# Mutating a minibinder against an Oceanospirillaceae heme-binding protein

The target was a heme-binding protein from Oceanospirillaceae. Its binding site comprised the C-terminal helix, neighbouring strands and nearby loops.

Target sequence: MTTLIQTLHELSCDSALTMIQAAKQKAEQLGLAICVSVVGPQGLPLASIRMNGAPLHSITLAEDKAYTAVSFKRPTHEWDERLASQPKVQQALATRDRFTMLGGGLPIRLTLSSALTTDSELTTSLEFTPGSNSIGSLTESTVLVGAVGVSGGSVQQDIECAEAAIAALLS

Starting minibinder, 74 residues: SAAEILKRADKIYVYGEPGEPSDSFFALLMEAALKRMKREGYDPAEVRAVFKEVLKEEDSEYVKEKLRELIAQA

Computed backbone of the complex, before any changes:
Amino acid sequence: MTTLIQTLHELSCDSALTMIQAAKQKAEQLGLAICVSVVGPQGLPLASIRMNGAPLHSITLAEDKAYTAVSFKRPTHEWDERLASQPKVQQALATRDRFTMLGGGLPIRLTLSSALTTDSELTTSLEFTPGSNSIGSLTESTVLVGAVGVSGGSVQQDIECAEAAIAALLS
Amino acid sequence: SAAEILKRADKIYVYGEPGEPSDSFFALLMEAALKRMKREGYDPAEVRAVFKEVLKEEDSEYVKEKLRELIAQA
């Protein structure tokens, strides 16, 4: 098969809304007001919220965290360690629009168990349905489907809210 | 089966490289798996059995405590 084009797999907007609700619930448990941004694999927005009272700067910071995570395919908190001994690179990147090294941005990678029909419907690995005469996997692969960014608490709290958002895709 | 849902949670790949999730994130994944198993109507005895197998293999006291809570909720 000649491949002149590539297929991208994007998180659904309904899943993005589920993620946002879970991050919001986690923030409420922590006593926080946060901003959440969920983006697709090309960095395009899928959904966002600002909880009432969240700092105005958290709006764009949540967006930048999601964008950075999907762009580099890594959690934003990993940059701190990666650049600790490279101040010239750190300084150069700090001037880039929409780049942030602040933790709270996480890429969303899901394992695809199979594309067994001519229909191009994809399921996440979290929704694998065993048993009923059904899906035999031809291959397993991980795909980047988007990212989530959270801002409004400490870096660790932002990460916890982002993790809660991703874990909600399992439920 | 419930065991397969739980094994899929171990394969969630949310960080830049393959690897095991942090203890706190693993606990969140297990909680989400339990919610799904309840929604899908799995036999509670089967659910408790698979979570008990995970509990046997855990070294983290934080994760063990969370797993015991989930088993009680099943």

All structures here were predicted by computer, and every outcome was calculated from the modelled interface rather than measured. Each round mutated the template, meaning the best design so far.

## Round 1: L28A

Binder L28, in helix 2, had no assignable contacts because the starting design could not be placed reliably on the target. With alanine there, the design was expected to be a much stronger binder and became the template. A28 sat lightly against target E163, A164 and A167, suggesting that a methyl group fitted where leucine had kept the two helices apart.

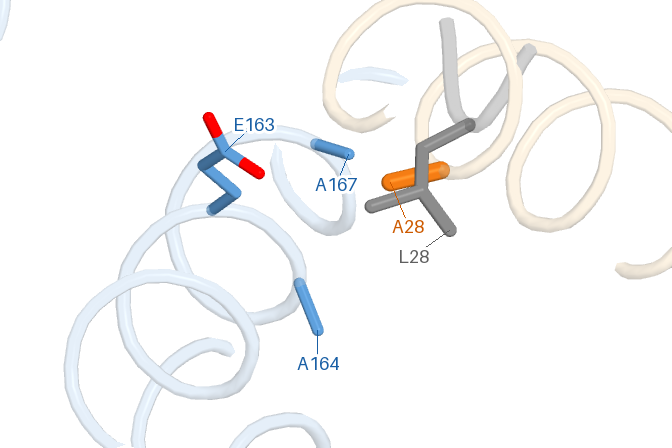
L28A beside target E163, A164 and A167, with the old side chain gray, the new one orange and target residues blue. Only one of the repeated predictions is pictured each time, with dashes for its possible hydrogen bonds; the text goes by what most predictions agree on, which may be fewer bonds.

## Round 2: F25K

In helix 2, binder F25 rested against target E163, I166 and A167. The lysine variant was expected to be a far weaker binder. It had no dependable binding position, probably because a charged, flexible chain could not replace the ring on this largely nonpolar patch, even with E163 nearby.

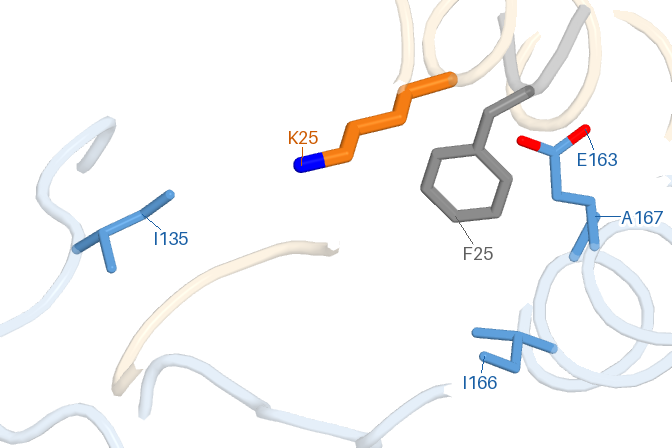
F25K overlaid on the template's pose, with target I135, E163, I166 and A167.

## Round 3: R39L

Binder R39, further along helix 2, only grazed target S171. Leucine was expected to make a much weaker binder. L39 kept no consistent contact, although binder V14 gained packing against target I166. These contacts did not explain the drop; the position may prefer a charged or polar residue.

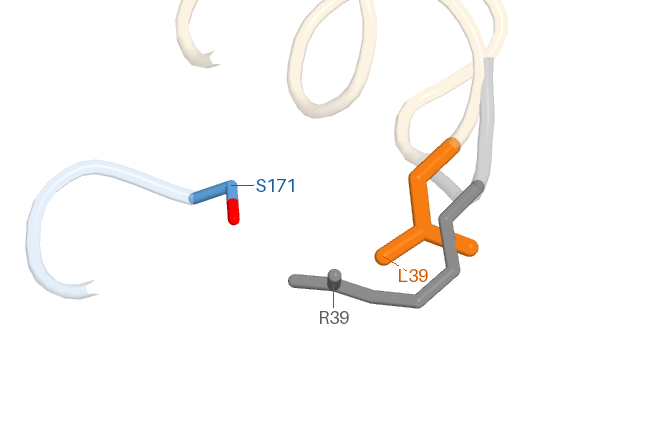
R39L near target S171.

## Round 4: E31W

Binder E31, in helix 2, brushed target K26 and Q29. A weaker binder was expected from the change to tryptophan. W31 found no lasting partner and the binder shifted on the target, so the large ring apparently offered nothing in exchange for the lost charge.

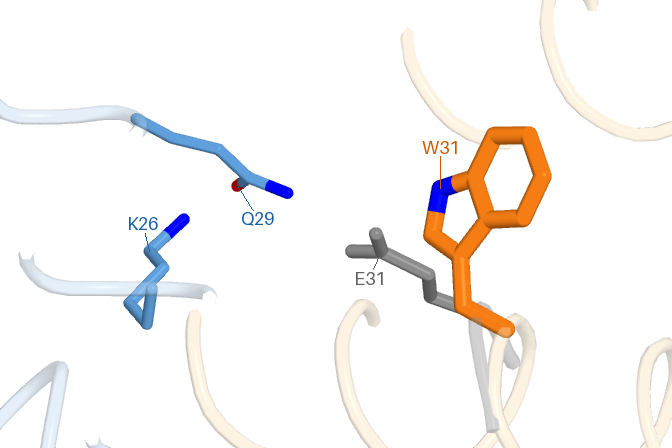
E31W with target K26 and Q29.

## Round 5: R36M

From helix 2, binder R36 hydrogen-bonded to the backbone of target L170 and lay against S171. The methionine variant was expected to bind far more weakly. M36 still met S171, but the hydrogen bond disappeared, as did one between binder S22 and target E163. Arginine probably secured the end of the target helix through a donor group that methionine lacks.

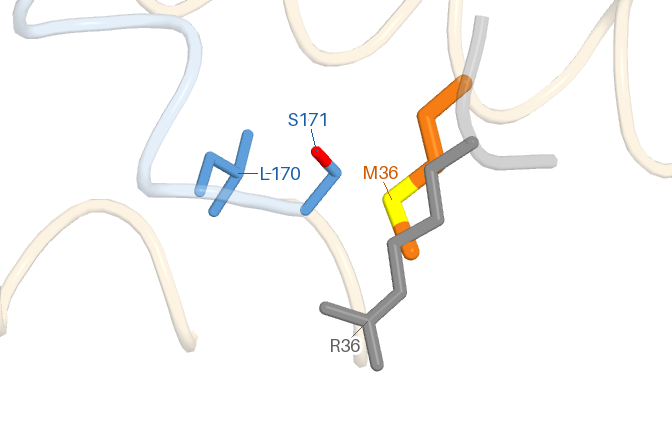
R36M beside target L170 and S171.

## Round 6: E17F

Binder E17 sat in a loop without persistent target contact. Phenylalanine there was expected to give a much weaker binder. F17 also stayed unengaged, while the binder moved and lost packing from its I12 to target L169 and its V14 to target L106. The mutation may have acted indirectly, by changing the loop's shape.

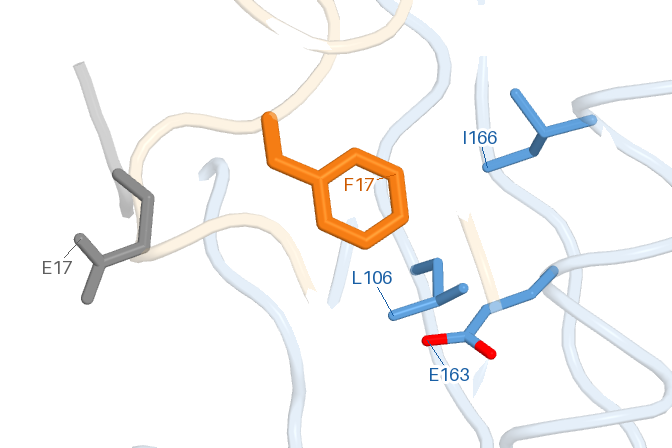
E17F with the template overlaid on the new pose, showing target L106, E163 and I166.

## Round 7: F25E+L29Y+A33G

In binder helix 2, F25 covered target E163, I166 and A167, L29 leaned on A167, and A33 skimmed L170. The triple mutant was expected to be a far weaker binder, and no reliable complex emerged. Charge repulsion at target E163, crowding by tyrosine and a helix loosened by glycine were all plausible, but could not be separated.

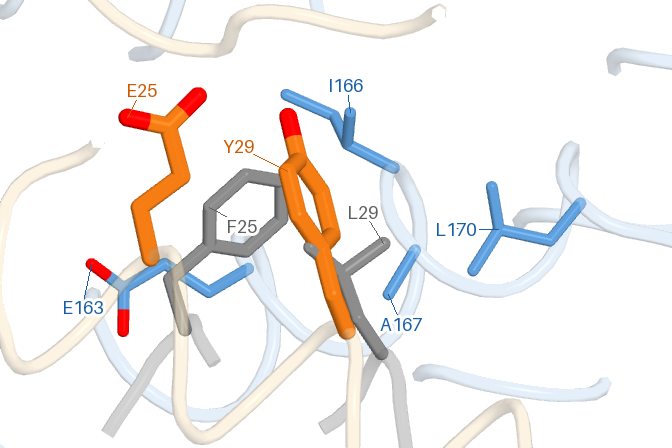
L29Y and F25E with target E163, I166, A167 and L170.

## Round 8: K35F

Binder K35, in helix 2, formed a hydrogen bond with target Q25. The phenylalanine variant was expected to bind about equally well, and the template kept its lysine. F35 lost the bond and made only glancing contact with target S171, which suggested that the link to Q25 contributed little.

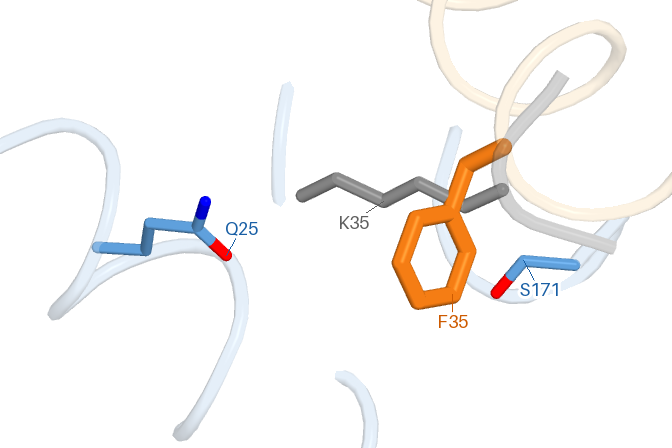
K35F with target Q25 and S171.

## Round 9: Y15Q+E17K+A32E

Binder loop residue Y15 lightly touched target P75, E78 and R109, binder E17 had no regular partner, and A32 in helix 2 nestled against target A167. Together, the mutations were expected to produce a much weaker binder. Its placement became uncertain. Forcing glutamate against nonpolar A167 was a plausible cause, though the loop mutations may also have contributed.

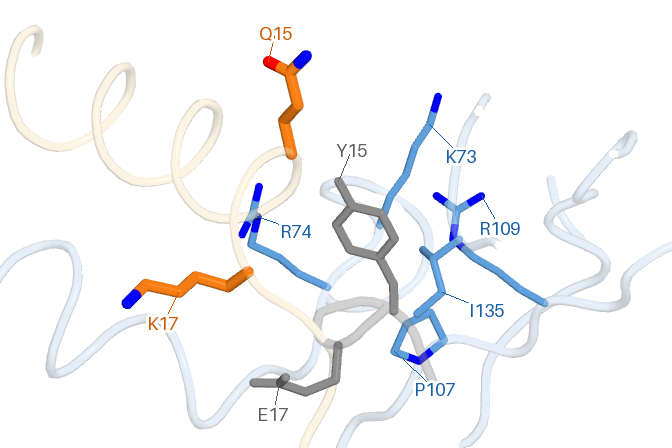
Y15Q and E17K overlaid on the template's pose, with target K73, R74, P107 and R109.

## Round 10: K11I+Y13S+S24L

Binder K11 in helix 1 and loop residue Y13 made backbone-to-backbone hydrogen bonds with target T111 and R109, respectively, and lay against them. K11 also met target F128 and P130, while binder S24 in helix 2 hydrogen-bonded to target E163. A far weaker binder was expected, and the model settled on no trustworthy arrangement. Leucine could not supply serine's hydrogen bond, and the other mutations may have unsettled the backbone pairing, but none was tested alone.

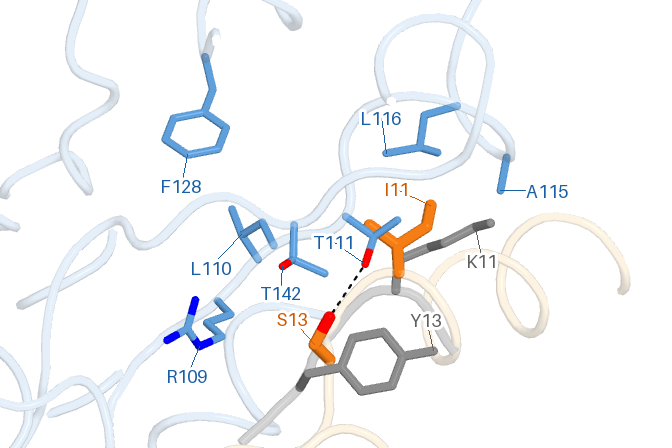
K11I and Y13S with target R109, L110, T111, F128 and T142.

## Round 11: A33H

Binder A33, in helix 2, had marginal contact with target L170. With histidine, the design was expected to be a much weaker binder. H33 touched L170 just as lightly, but the binder shifted. Its L29 reached target L170, while its Y13 lost the backbone bond to R109 and its V14 left L106. The added bulk probably displaced the binder from the target strand.

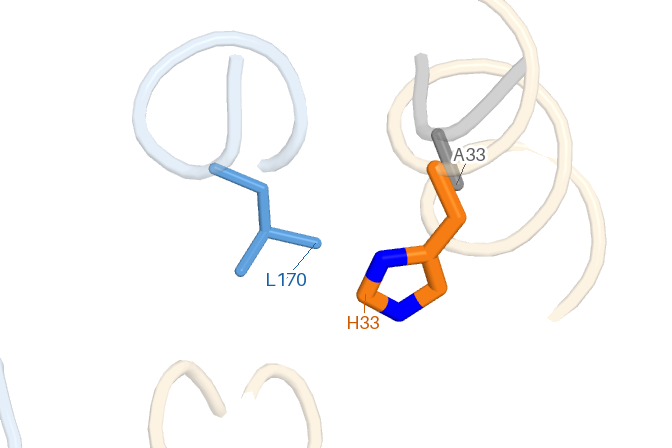
A33H beside target L170.

## Round 12: K11M+G19E+L29F

Binder K11 engaged target T111, F128 and P130, G19 in the binder loop had no stable contact, and binder L29 met target A167. This combination was expected to bind far more weakly. M11 retained a backbone bond and packing with T111 only, and E19 approached the like-charged target E78. F29 still met A167, but binder F25 lost that contact, and binder I12 lost target L110 and L169. Repulsion and disturbed packing could both have mattered.

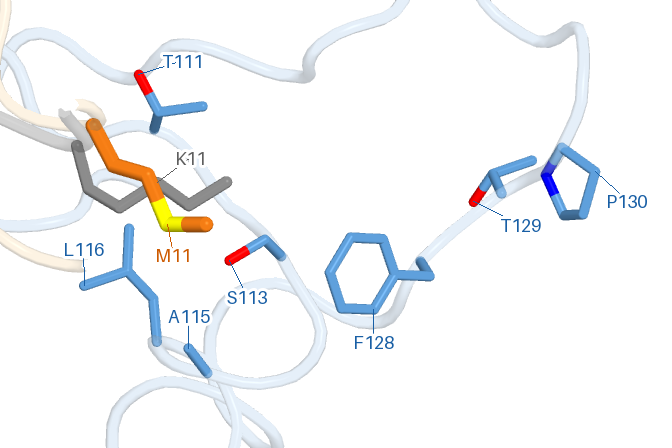
K11M with target T111, F128, T129 and P130.

## Round 13: Y13F+Y15N+R39K

Binder Y13 held target R109 through backbone pairing and packing, while binder Y15 brushed P75, E78 and R109, and binder R39 grazed S171. The variant was expected to be a stronger binder and became the template.

F13 kept the backbone bond, N15 added a backbone hydrogen bond to R109, and K39 had no consistent contact. Binder V14 and A32 gained packing against target I166 and L170, respectively. Firmer attachment along the strand was a reasonable explanation, though no single mutation could be credited. Unlike the earlier leucine, K39 preserved the positive charge.

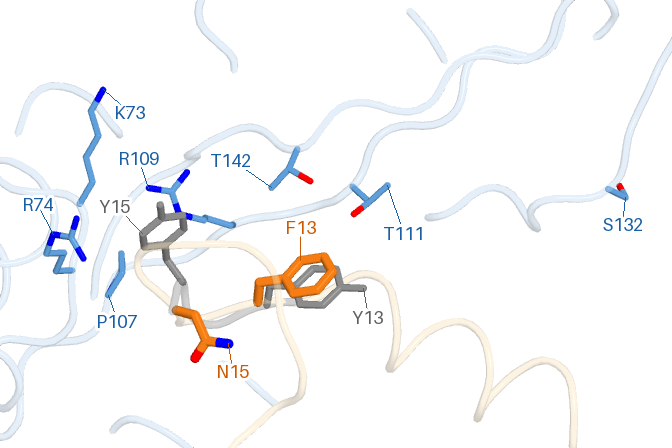
Y13F and Y15N with target P107, R109, T111 and T142.

## Round 14: V14L+S24K+A28I

Binder loop residue V14 lay against target I166, while binder S24 hydrogen-bonded to target E163 and binder A28 pressed against it. Enlarging all three was expected to yield a much weaker binder. The variant could not be positioned with confidence. Crowding seemed likely, and isoleucine at position 28 recalled the original leucine, but its share of the effect was unknown.

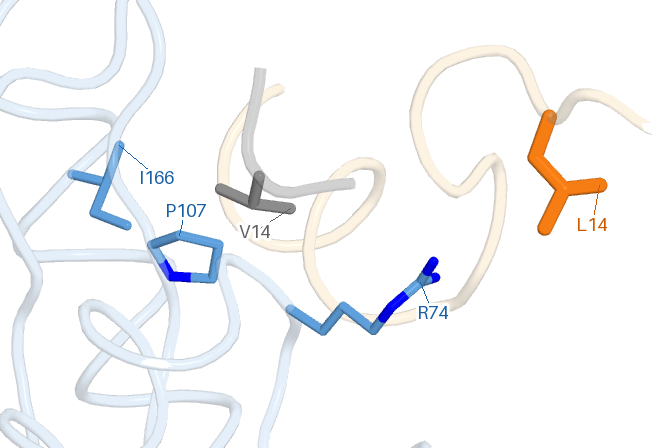
V14L overlaid on the template's pose, with target R74, P107 and I166.

## Round 15: R8S

Binder R8, in helix 1, rested on target F128. Serine was expected to make a stronger binder, and the mutation was kept. S8 lay against target P130 and hydrogen-bonded to the backbone of G131, which binder E4 now also touched. Binder K11 lost a salt bridge to target E140, and binder A32 lost contact with target L170. The small polar residue probably let helix 1 settle closer to the target loop, outweighing those losses.

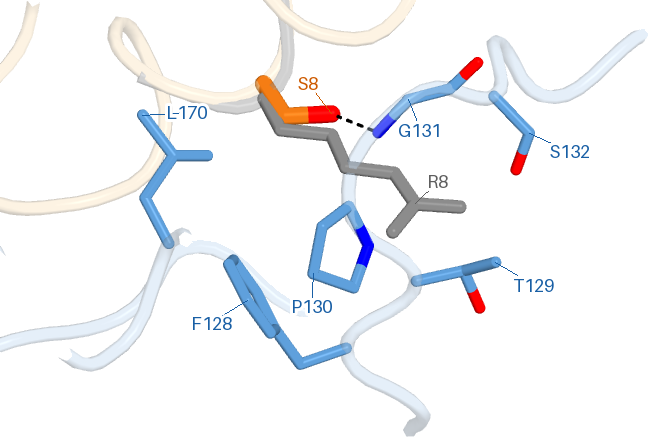
R8S with target F128, P130, G131 and S132.

## R8S+Y13F+Y15N+L28A+R39K

The best design overall carried these five mutations and was expected to be a much stronger binder than the start, with a confidently predicted interface.

Final sequence: SAAEILKSADKIFVNGEPGEPSDSFFAALMEAALKRMKKEGYDPAEVRAVFKEVLKEEDSEYVKEKLRELIAQA

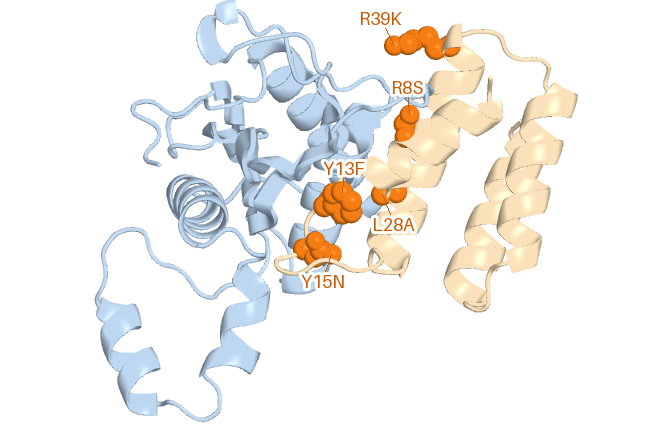
The final complex, with the target pale blue, the binder pale orange and side chains that differ from the start as orange spheres.

## What this target wants from a binder

Against the target's C-terminal helix, the predictions favored a close-fitting nonpolar face: aromatic F25, aliphatic L29, and alanine at binder positions 28, 32 and 33. Hydrogen bonds flanked this face, from binder S22 and S24 to target E163 and from binder R36 to the backbone of target L170. Single mutations supported F25, A28, A33 and R36 most directly.

Along the target strand, the favored design paired the backbones of binder K11 and F13 with target T111 and R109, with a further bond from N15. Nonpolar binder I12 covered target L110, F128, L169 and L170, and binder V14 met L106 and I166. At the target loop around G131, a small hydroxyl side chain was preferred to arginine at binder position 8.

The predictions disfavored bulk at binder positions 28 and 33, charge at 25, and loss of the hydrogen-bond donor at 36. They also disfavored the hydrophobic replacements tried at 17, 31 and 39, so having little target contact did not make a position safe to mutate.